# A minibinder on the helices of ribosomal protein uL10

The surface of large ribosomal subunit protein uL10 covered by this binder was mostly helical, with a few loops and strands along one side. Leucine, isoleucine and other nonpolar side chains ran across it, interspersed with acidic and basic groups.

The target sequence: MRKAIEIKSEVVSEIVEKLQKSSAAVVVDYKGLTVEEVTELRKQMREAGVDYKVYKNTLVRRAAKEVGIEQFNDELLVGTNAIAFGYDDPVAPARILKGFMDSHPKMKLKMGIVEGAFYDESKIVEMANIPSREVLIAKLLGSLKAPVSNFAYLIDAIAKKAEGQEEA

The starting minibinder, 64 residues long: DFTYLELYFLFLFLAKEYKRVDGDEKDNLKKVLRMIADMMYAMPGESDEAIREEIDEFEEEMNQ

Backbone model:
């Protein structure tokens, strides 16, 4: 039923939908990973609820343009790129990828879209170093100290929900 | 100590929880979200216009 042109248009629409639904979409150059290493990366992504997929660079650029991100140009989208979509935790995609970069120095975080805005390489790298939600909540509780017990109770309950890897 | 992006992502997470809850929990989250926004505004060398606009819009929604 579907023609080749319609299938490519559906792929662009799929990327657009994922970009609009995700809190973060991170582009990585995965050159130099073995099949086993890619398999392990995909496993970690799946376990974290991160949607990791390889798309043709031209379709990624078209999708980014449709959501208003013109900075995804041909010079940035060269080589072997994948996109990691984080729907719940915007930091998870970049954090997992950075962990693989430690043993694969040819991998590069390149750019991203975070809450509808373009993040360049330096901002994506900064985001990759952000601690987990549990650590951030613990830091907030430490900053509150004694005088706001209602906040401390609420924040602790929210942290326990996030720690449970909740389903949501 | 927080960085600007740490506060922003914490704000986003708690704002999502704010939308899901009612009653006393919602009132308490509103106070926490306002505190985080104030901390972000106190970081003059660390601002992002799109983030500021997003925070301002959300605070207006909370005040209705």
């Amino acid at each position: 039923m579907r023609k080749a042109i319609e299938i490519k248009s559906e792929v662009v629409s799929e990327i657009v939908e994922k970009l609009q639904k995700s809190s973060a979409a991170v582009v990585v150059d995965y050159k130099g990973l073995t099949v086993e290493e890619v398999t392990e990366l995909r496993k970690q992504m799946r376990e974290a609820g991160v949607d990791y997929k390889v798309y043709k660079n031209t379709l990624v650029r078209r999708a980014a343009k449709e959501v208003g991100i013109e900075q995804f140009n041909d010079e940035l989208l060269v080589g072997t790129n994948a996109i990691a979509f984080g729907y719940d935790d915007p930091v998870a995609p970049a954090r997992i990828l950075k962990g693989f970069m430690d043993s694969h120095p040819k991998m590069k975080l390149k750019m991203g879209i975070v809450e509808g805005a373009f993040y360049d390489e330096s901002k994506i790298v900064e985001m990759a170093n952000i601690p987990s939600r549990e650590v951030l909540i613990a830091k907030l509780l430490g900053s509150l100290k004694a005088p706001v017990s209602n906040f401390a109770y609420l924040i602790d309950a929210i942290a326990k929900k996030a720690e449970g890897q909740e389903e949501a | 100590d927080f960085t600007y992006l740490e506060l922003y992502f914490l704000f986003l997470f708690l704002a999502k929880e704010y939308k899901r809850v009612d009653g006393d929990e919602k009132d308490n989250l509103k106070k926490v979200l306002r505190m985080i926004a104030d901390m972000m505004y106190a970081m003059p060398g660390e601002s992002d216009e799109a983030i500021r606009e997003e925070i301002d819009e959300f605070e207006e929604e909370m005040n209705q």

All structures here were computed, and the binding outcomes are predictions drawn from them, with nothing measured. Each variant carried one mutation and was compared with the incumbent, the best design up to that point.

## The second helix and target Leu154

The first mutation was N28D, in the binder's second helix, where Asn28 rested against target Phe151 and Leu154. The predicted effect on binding was essentially nil, and the starting design remained the incumbent. Asp28 kept Leu154 and let go of Phe151, which suggested that this particular contact contributed little.

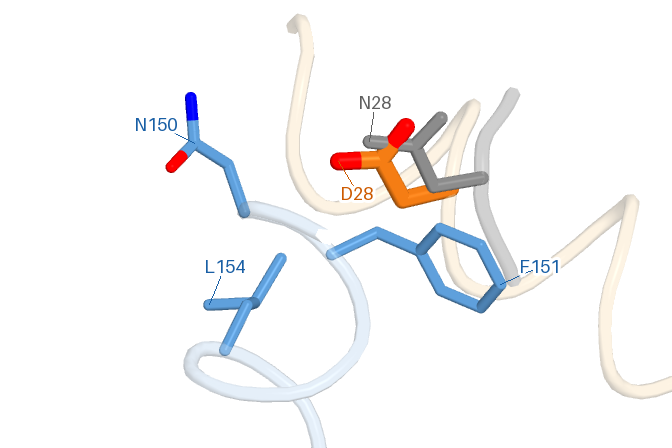
N28D beside target Asn150, Phe151 and Leu154, with the old side chain in gray, the new one in orange and target residues in blue. These views use one predicted model apiece and draw its polar contacts as dashes; only those that persist from model to model count as bonds in the text.

Next door, L29M replaced a leucine lying against target Leu154 and Ile158. It was expected to leave affinity about intact and was not kept. Met29 touched only Leu154, and binder Leu14 also lost Ile158. This end of the interface seemed to tolerate some loosening.

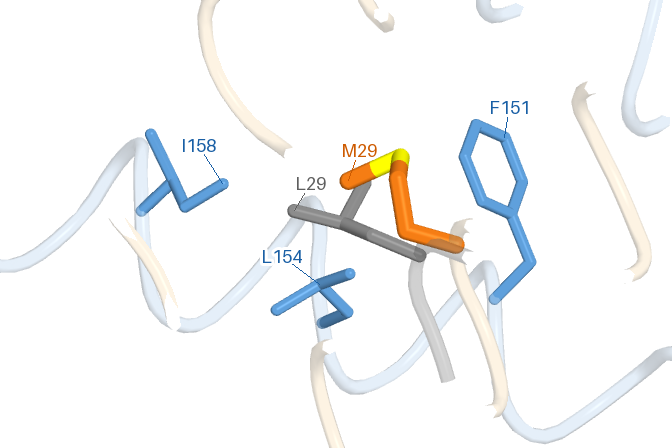
L29M with target Phe151, Leu154 and Ile158.

## Along the first helix

F9S exchanged a ring for a small hydroxyl-bearing side chain. Binder Phe9 had nestled among target Pro90, Val91, Val114, Met127 and Ile130. The model indicated impaired binding, and the variant was dropped. It could not be placed reliably on the target, so there were no new contacts to read, but serine was probably too small and polar for this hydrophobic pocket.

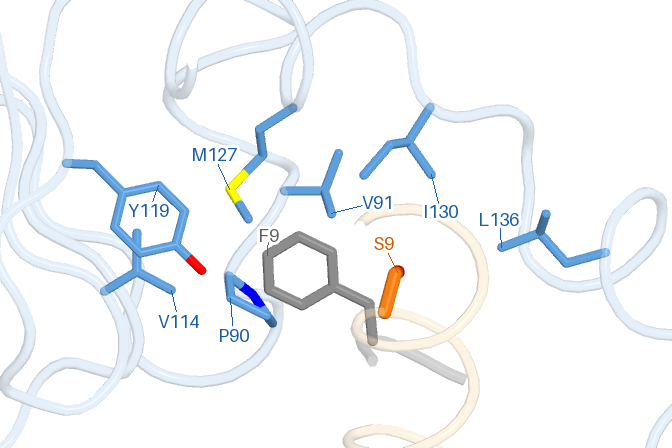
F9S with target Pro90, Val91, Val114, Met127 and Ile130.

E17I removed a binder glutamate that leaned on target Ile158 and formed a salt bridge with Lys161. Following this mutation, the binder was predicted to bind more weakly, and the incumbent stood. Ile17 still met Ile158, but the salt bridge was gone, and binder Phe13 and Leu14 no longer reached Ile158. Either loss could have mattered.

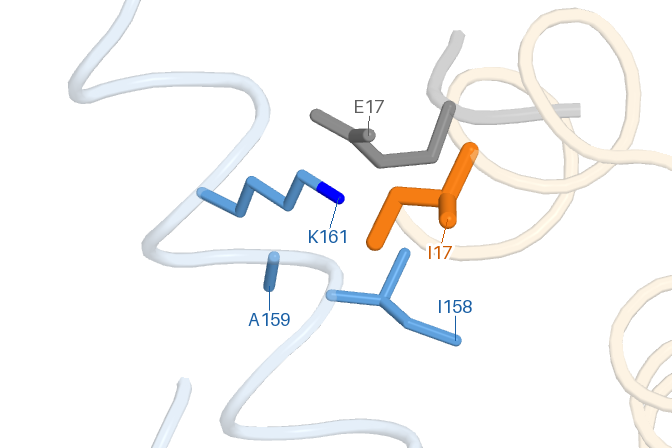
E17I with target Ile158, Ala159 and Lys161.

L10E put an acid in place of binder Leu10, which sat against target Leu136 and Leu140. With this change the binder was predicted to bind worse, so it was discarded. No dependable placement emerged. The likely problem was the cost of stripping water from a carboxylate and burying it against leucines.

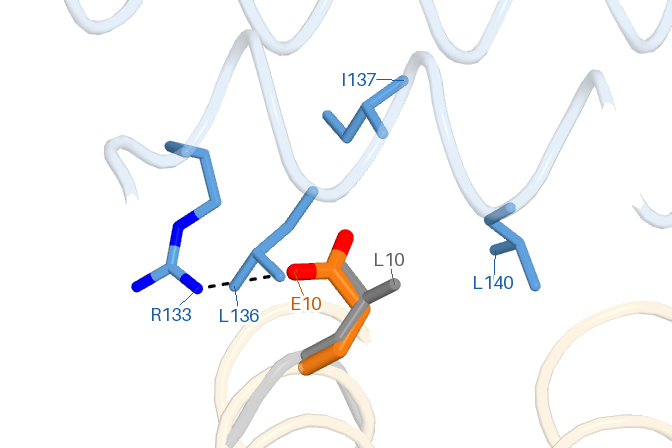
L10E with target Arg133, Leu136, Ile137 and Leu140.

L5D introduced an acid near the start of the helix, where binder Leu5 lay alongside target Glu126. Predicted binding went down, and leucine stayed. The modelled arrangement was again too uncertain to interpret. Aspartate offered little nonpolar surface, and it may also have been repelled by Glu126.

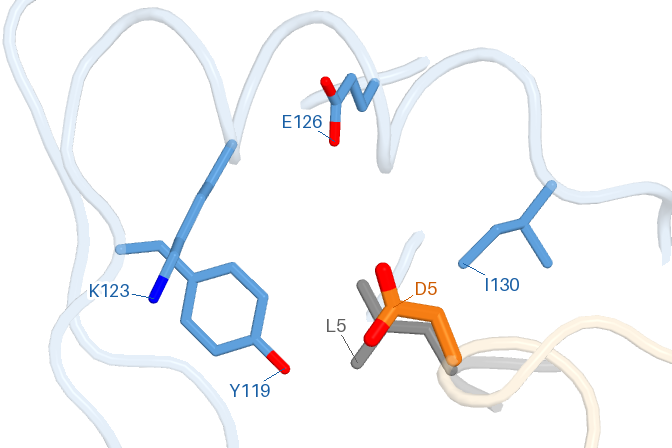
L5D with target Tyr119, Lys123, Glu126 and Ile130.

## The pocket and loop around target Pro90

F9I returned to binder Phe9 and its pocket between target Pro90, Val91, Val114, Met127 and Ile130. The mutation was expected to raise affinity, and this variant became the incumbent. Ile9 itself touched only Pro90, Val91 and Ile130, but binder Leu5 now reached Met127 and Ile130, and binder Lys16 gained a hydrogen bond to the backbone of target Asp88. Binder Phe13, meanwhile, lost Ile137 and Ile158. My reading was that isoleucine supplied the hydrophobicity serine lacked, while being compact enough to let the helix settle better than phenylalanine had.

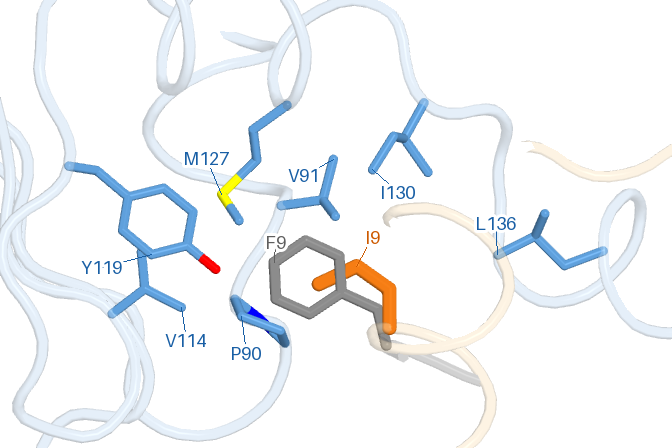
F9I with target Pro90, Val91, Val114, Met127 and Ile130.

One turn along, F13Y added a hydroxyl to binder Phe13, whose only steady partner by then was target Arg133. The model pointed to improved binding, and the new incumbent carried both F9I and F13Y. Tyr13 hydrogen-bonded to target Asp89 and lay against that residue, Pro90, Arg133 and Leu136. Tyrosine plausibly suited this mixed site by offering a ring to the nonpolar atoms and a hydrogen-bond donor to the aspartate.

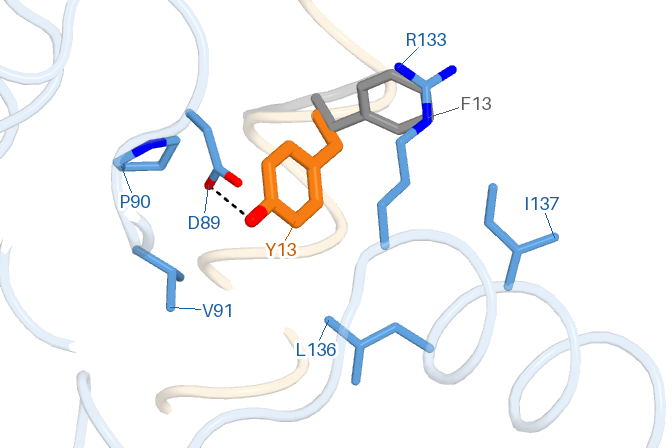
F13Y with target Asp89, Pro90, Arg133 and Leu136.

S47L lay in a binder loop, where Ser47 had no persistent contact with the target. The resulting binder was predicted to bind more weakly and was set aside. Leu47 found no partner either, so the contacts did not explain the result. An effect on the loop's own conformation was one possibility.

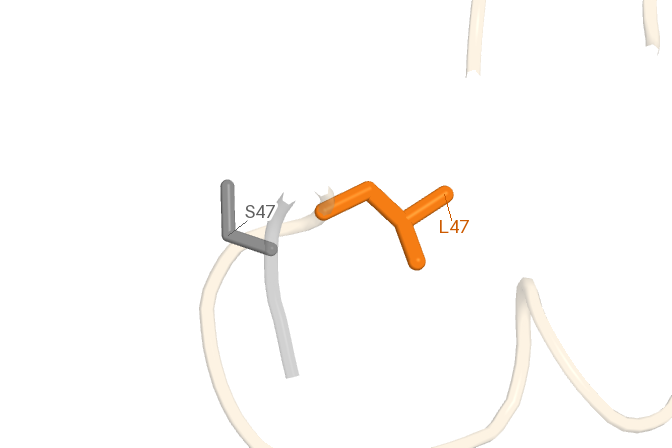
S47L, with no target residue near enough to be drawn.

Y13E swapped binder Tyr13 for glutamate, at the position that hydrogen-bonded to target Asp89 and touched Pro90, Arg133 and Leu136. This binder was predicted to bind far worse, and tyrosine was retained. Glu13 did form a salt bridge with Arg133, and binder Glu17 regained one with Lys161. However, the hydrogen bond and the Pro90 and Leu136 contacts disappeared, and the new carboxylate sat close to Asp89. The ion pairs apparently could not make up for that repulsion and the missing ring.

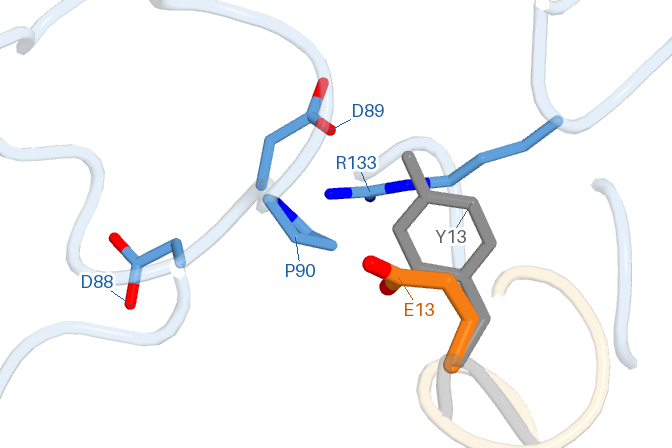
Y13E with target Asp88, Asp89, Pro90 and Arg133, the old binder superposed on the new pose.

## The binder's amino terminus

L5P altered binder Leu5, which in the incumbent touched target Tyr119, Glu126, Met127 and Ile130. Predicted binding moved downward, and the mutation was not adopted. Pro5 reached only Glu126, while binder Leu10 and Met35 both lost target Leu140. Proline probably lacked the reach to cover the nonpolar patch, and its constrained backbone may have disturbed the start of the helix.

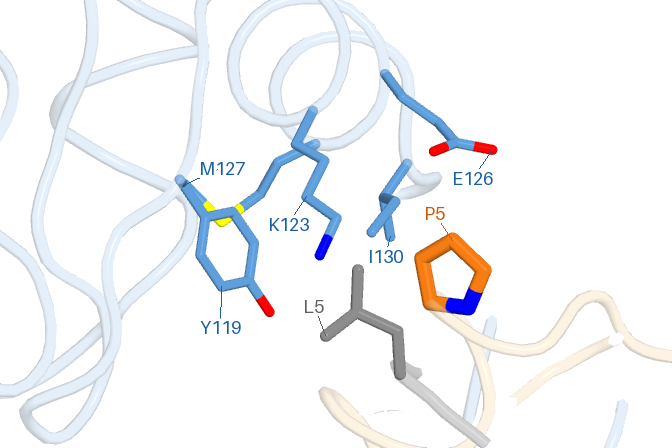
L5P with target Tyr119, Glu126, Met127 and Ile130.

F2M changed the binder's amino-terminal loop, where Phe2 rested on target Lys139 and Leu140. It was expected to raise affinity and joined F9I and F13Y in the incumbent. Met2 kept both partners and added Leu136. Farther away, binder Glu25, Asn28 and Leu29 made contact with target Lys161, Leu154 and Ile158, respectively. A flexible nonpolar chain may have fitted between the leucines better than a rigid ring, allowing a small adjustment of the whole binder.

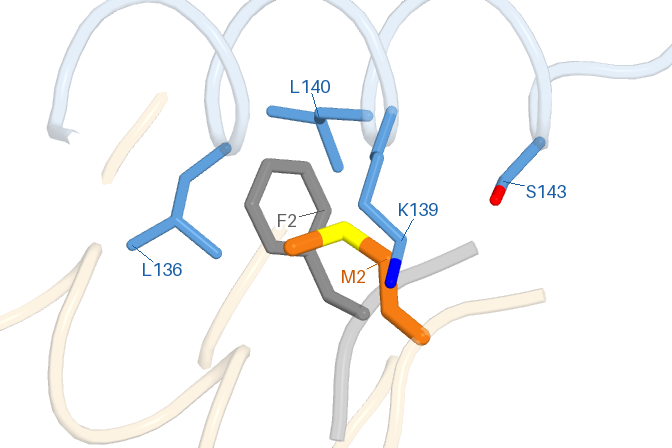
F2M with target Leu136, Lys139, Leu140 and Ser143.

L5K placed a positive charge at binder Leu5, then in contact with target Glu126, Met127 and Ile130. The model indicated impaired binding, so the incumbent was unchanged. Lys5 kept only Ile130 and formed no salt bridge with Glu126. Taken with aspartate and proline, this suggested that the position depended on leucine's nonpolar bulk, despite the acid nearby.

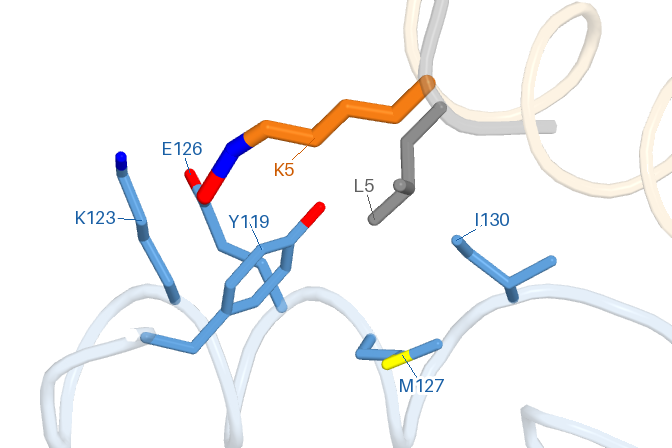
L5K with target Lys123, Glu126, Met127 and Ile130.

## The charged margins

E25S shortened binder Glu25, which lay against target Lys161 and formed a salt bridge with it. The binder was predicted to bind about as strongly as before, and Glu25 stayed. Ser25 had no lasting target contact, and a few other contacts along the second helix lapsed. The ion pair was presumably worth little, as is common where water competes for both charges.

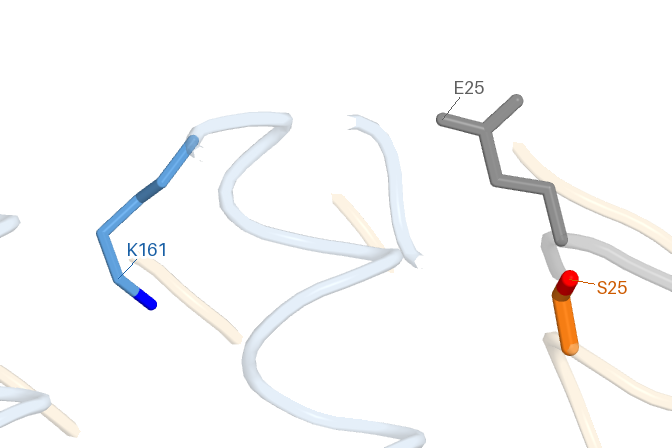
E25S with target Lys161.

E54D trimmed binder Glu54, in the third helix, which touched target Glu115 despite their like charges. The variant was predicted to bind about equally well and was not carried forward. Asp54 no longer pressed against Glu115 but remained near it. Because the charge was conserved, this said little about whether the repulsion mattered.

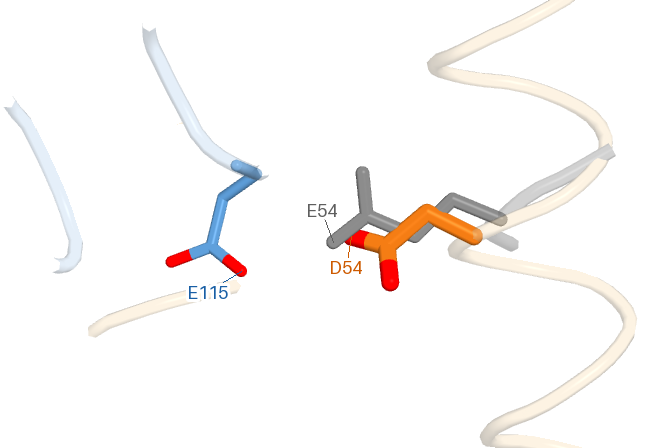
E54D with target Glu115.

## Around target Leu136 and Leu140

M2R put arginine in place of binder Met2, which contacted target Leu136, Lys139 and Leu140. Predicted binding fell steeply, and methionine was kept. Arg2 left the leucines and lay against Glu126, with a backbone hydrogen bond, while its charge remained close to Lys139. The second-helix contacts that had arrived with F2M also vanished. Lost hydrophobic contact and charge repulsion probably both contributed.

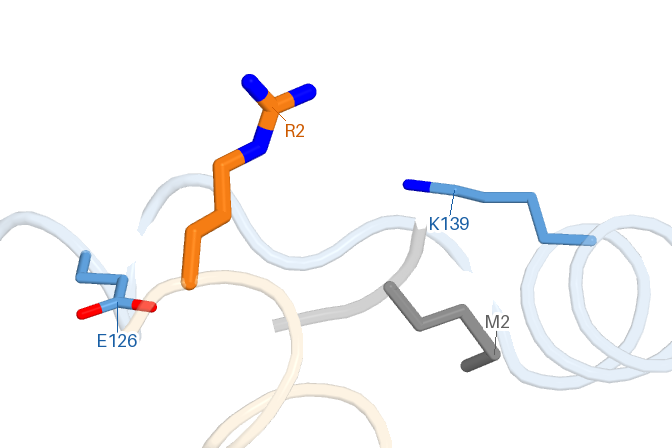
M2R with target Glu126 and Lys139, the old binder superposed on the new pose.

L10M was a conservative exchange at binder Leu10, now set against target Leu136, Ile137 and Leu140. It was expected to lower affinity and was dropped. Met10 kept the same partners, so its own contacts gave no explanation, although binder Met2 lost Leu136 and the second helix shifted its contacts. With glutamate also disfavored, the site seemed to prefer leucine's branched shape as well as its hydrophobicity.

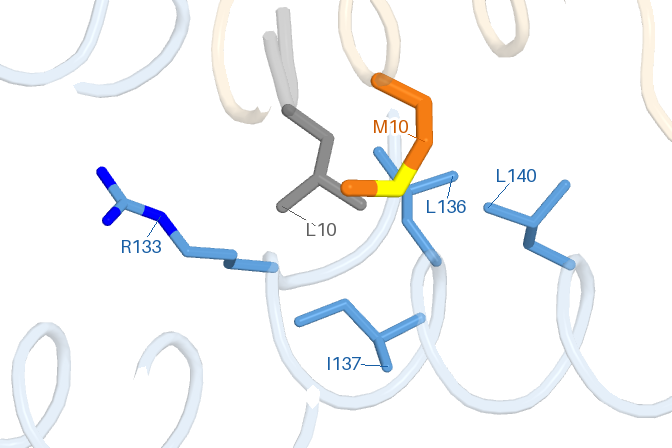
L10M with target Arg133, Leu136, Ile137 and Leu140.

## The third helix near target Tyr119

I51F enlarged binder Ile51, which only grazed target Tyr119. The model again indicated impaired binding, and the incumbent held. Phe51 made no consistent contact with the target, leaving the cause unclear. The ring may have fitted poorly within the binder itself.

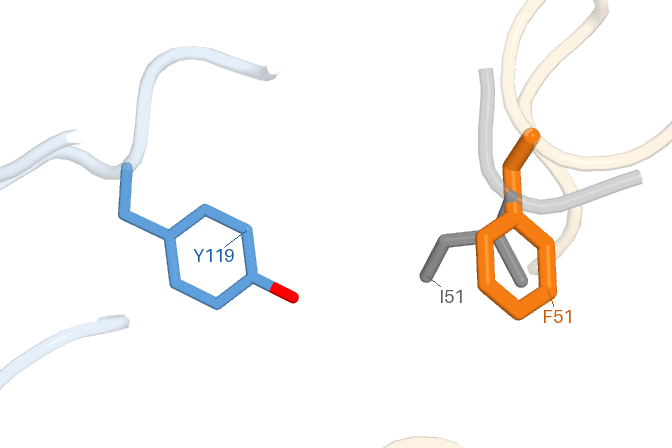
I51F with target Tyr119.

## What the target wants

The best design overall combined F2M, F9I and F13Y. Its interface was modelled with confidence, and it was predicted to bind far better than the starting design.

Its sequence: DMTYLELYILFLYLAKEYKRVDGDEKDNLKKVLRMIADMMYAMPGESDEAIREEIDEFEEEMNQ

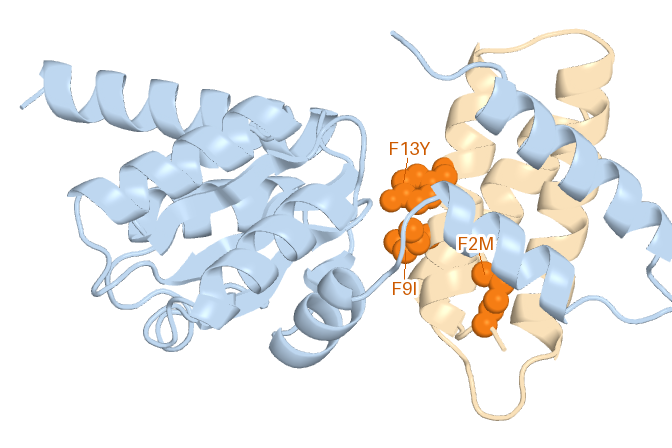
The whole final complex, with the target in pale blue, the binder in pale orange and the side chains that differ from the start as orange spheres.

The predictions favored an interface carried by the binder's first helix and the loop before it. Position 2 did best with a flexible nonpolar methionine over target Leu136 and Leu140, position 5 with leucine against Met127 and Ile130, position 9 with a compact isoleucine by Val91, and position 10 with leucine against Leu136, Ile137 and Leu140. Position 13 favored tyrosine, whose ring met Pro90 and Arg133 while its hydroxyl reached Asp89.

In the final model, binder Glu6 and Lys16 paired with target Lys139 and Asp88, and binder Val32, Met35, Ile36 and Met39 extended the nonpolar cover from Leu140 to Ile158, though none of these was varied. Binder positions 25, 28, 29 and 54 tolerated the substitutions tried.

The predictions argued against charges at binder positions 2, 5, 10 and 13, even with an opposite charge nearby, and against serine at 9, proline at 5 or methionine at 10. They also disfavored replacing Glu17 with isoleucine, and adding hydrophobic bulk at 47 or 51, where it found no partner on the target.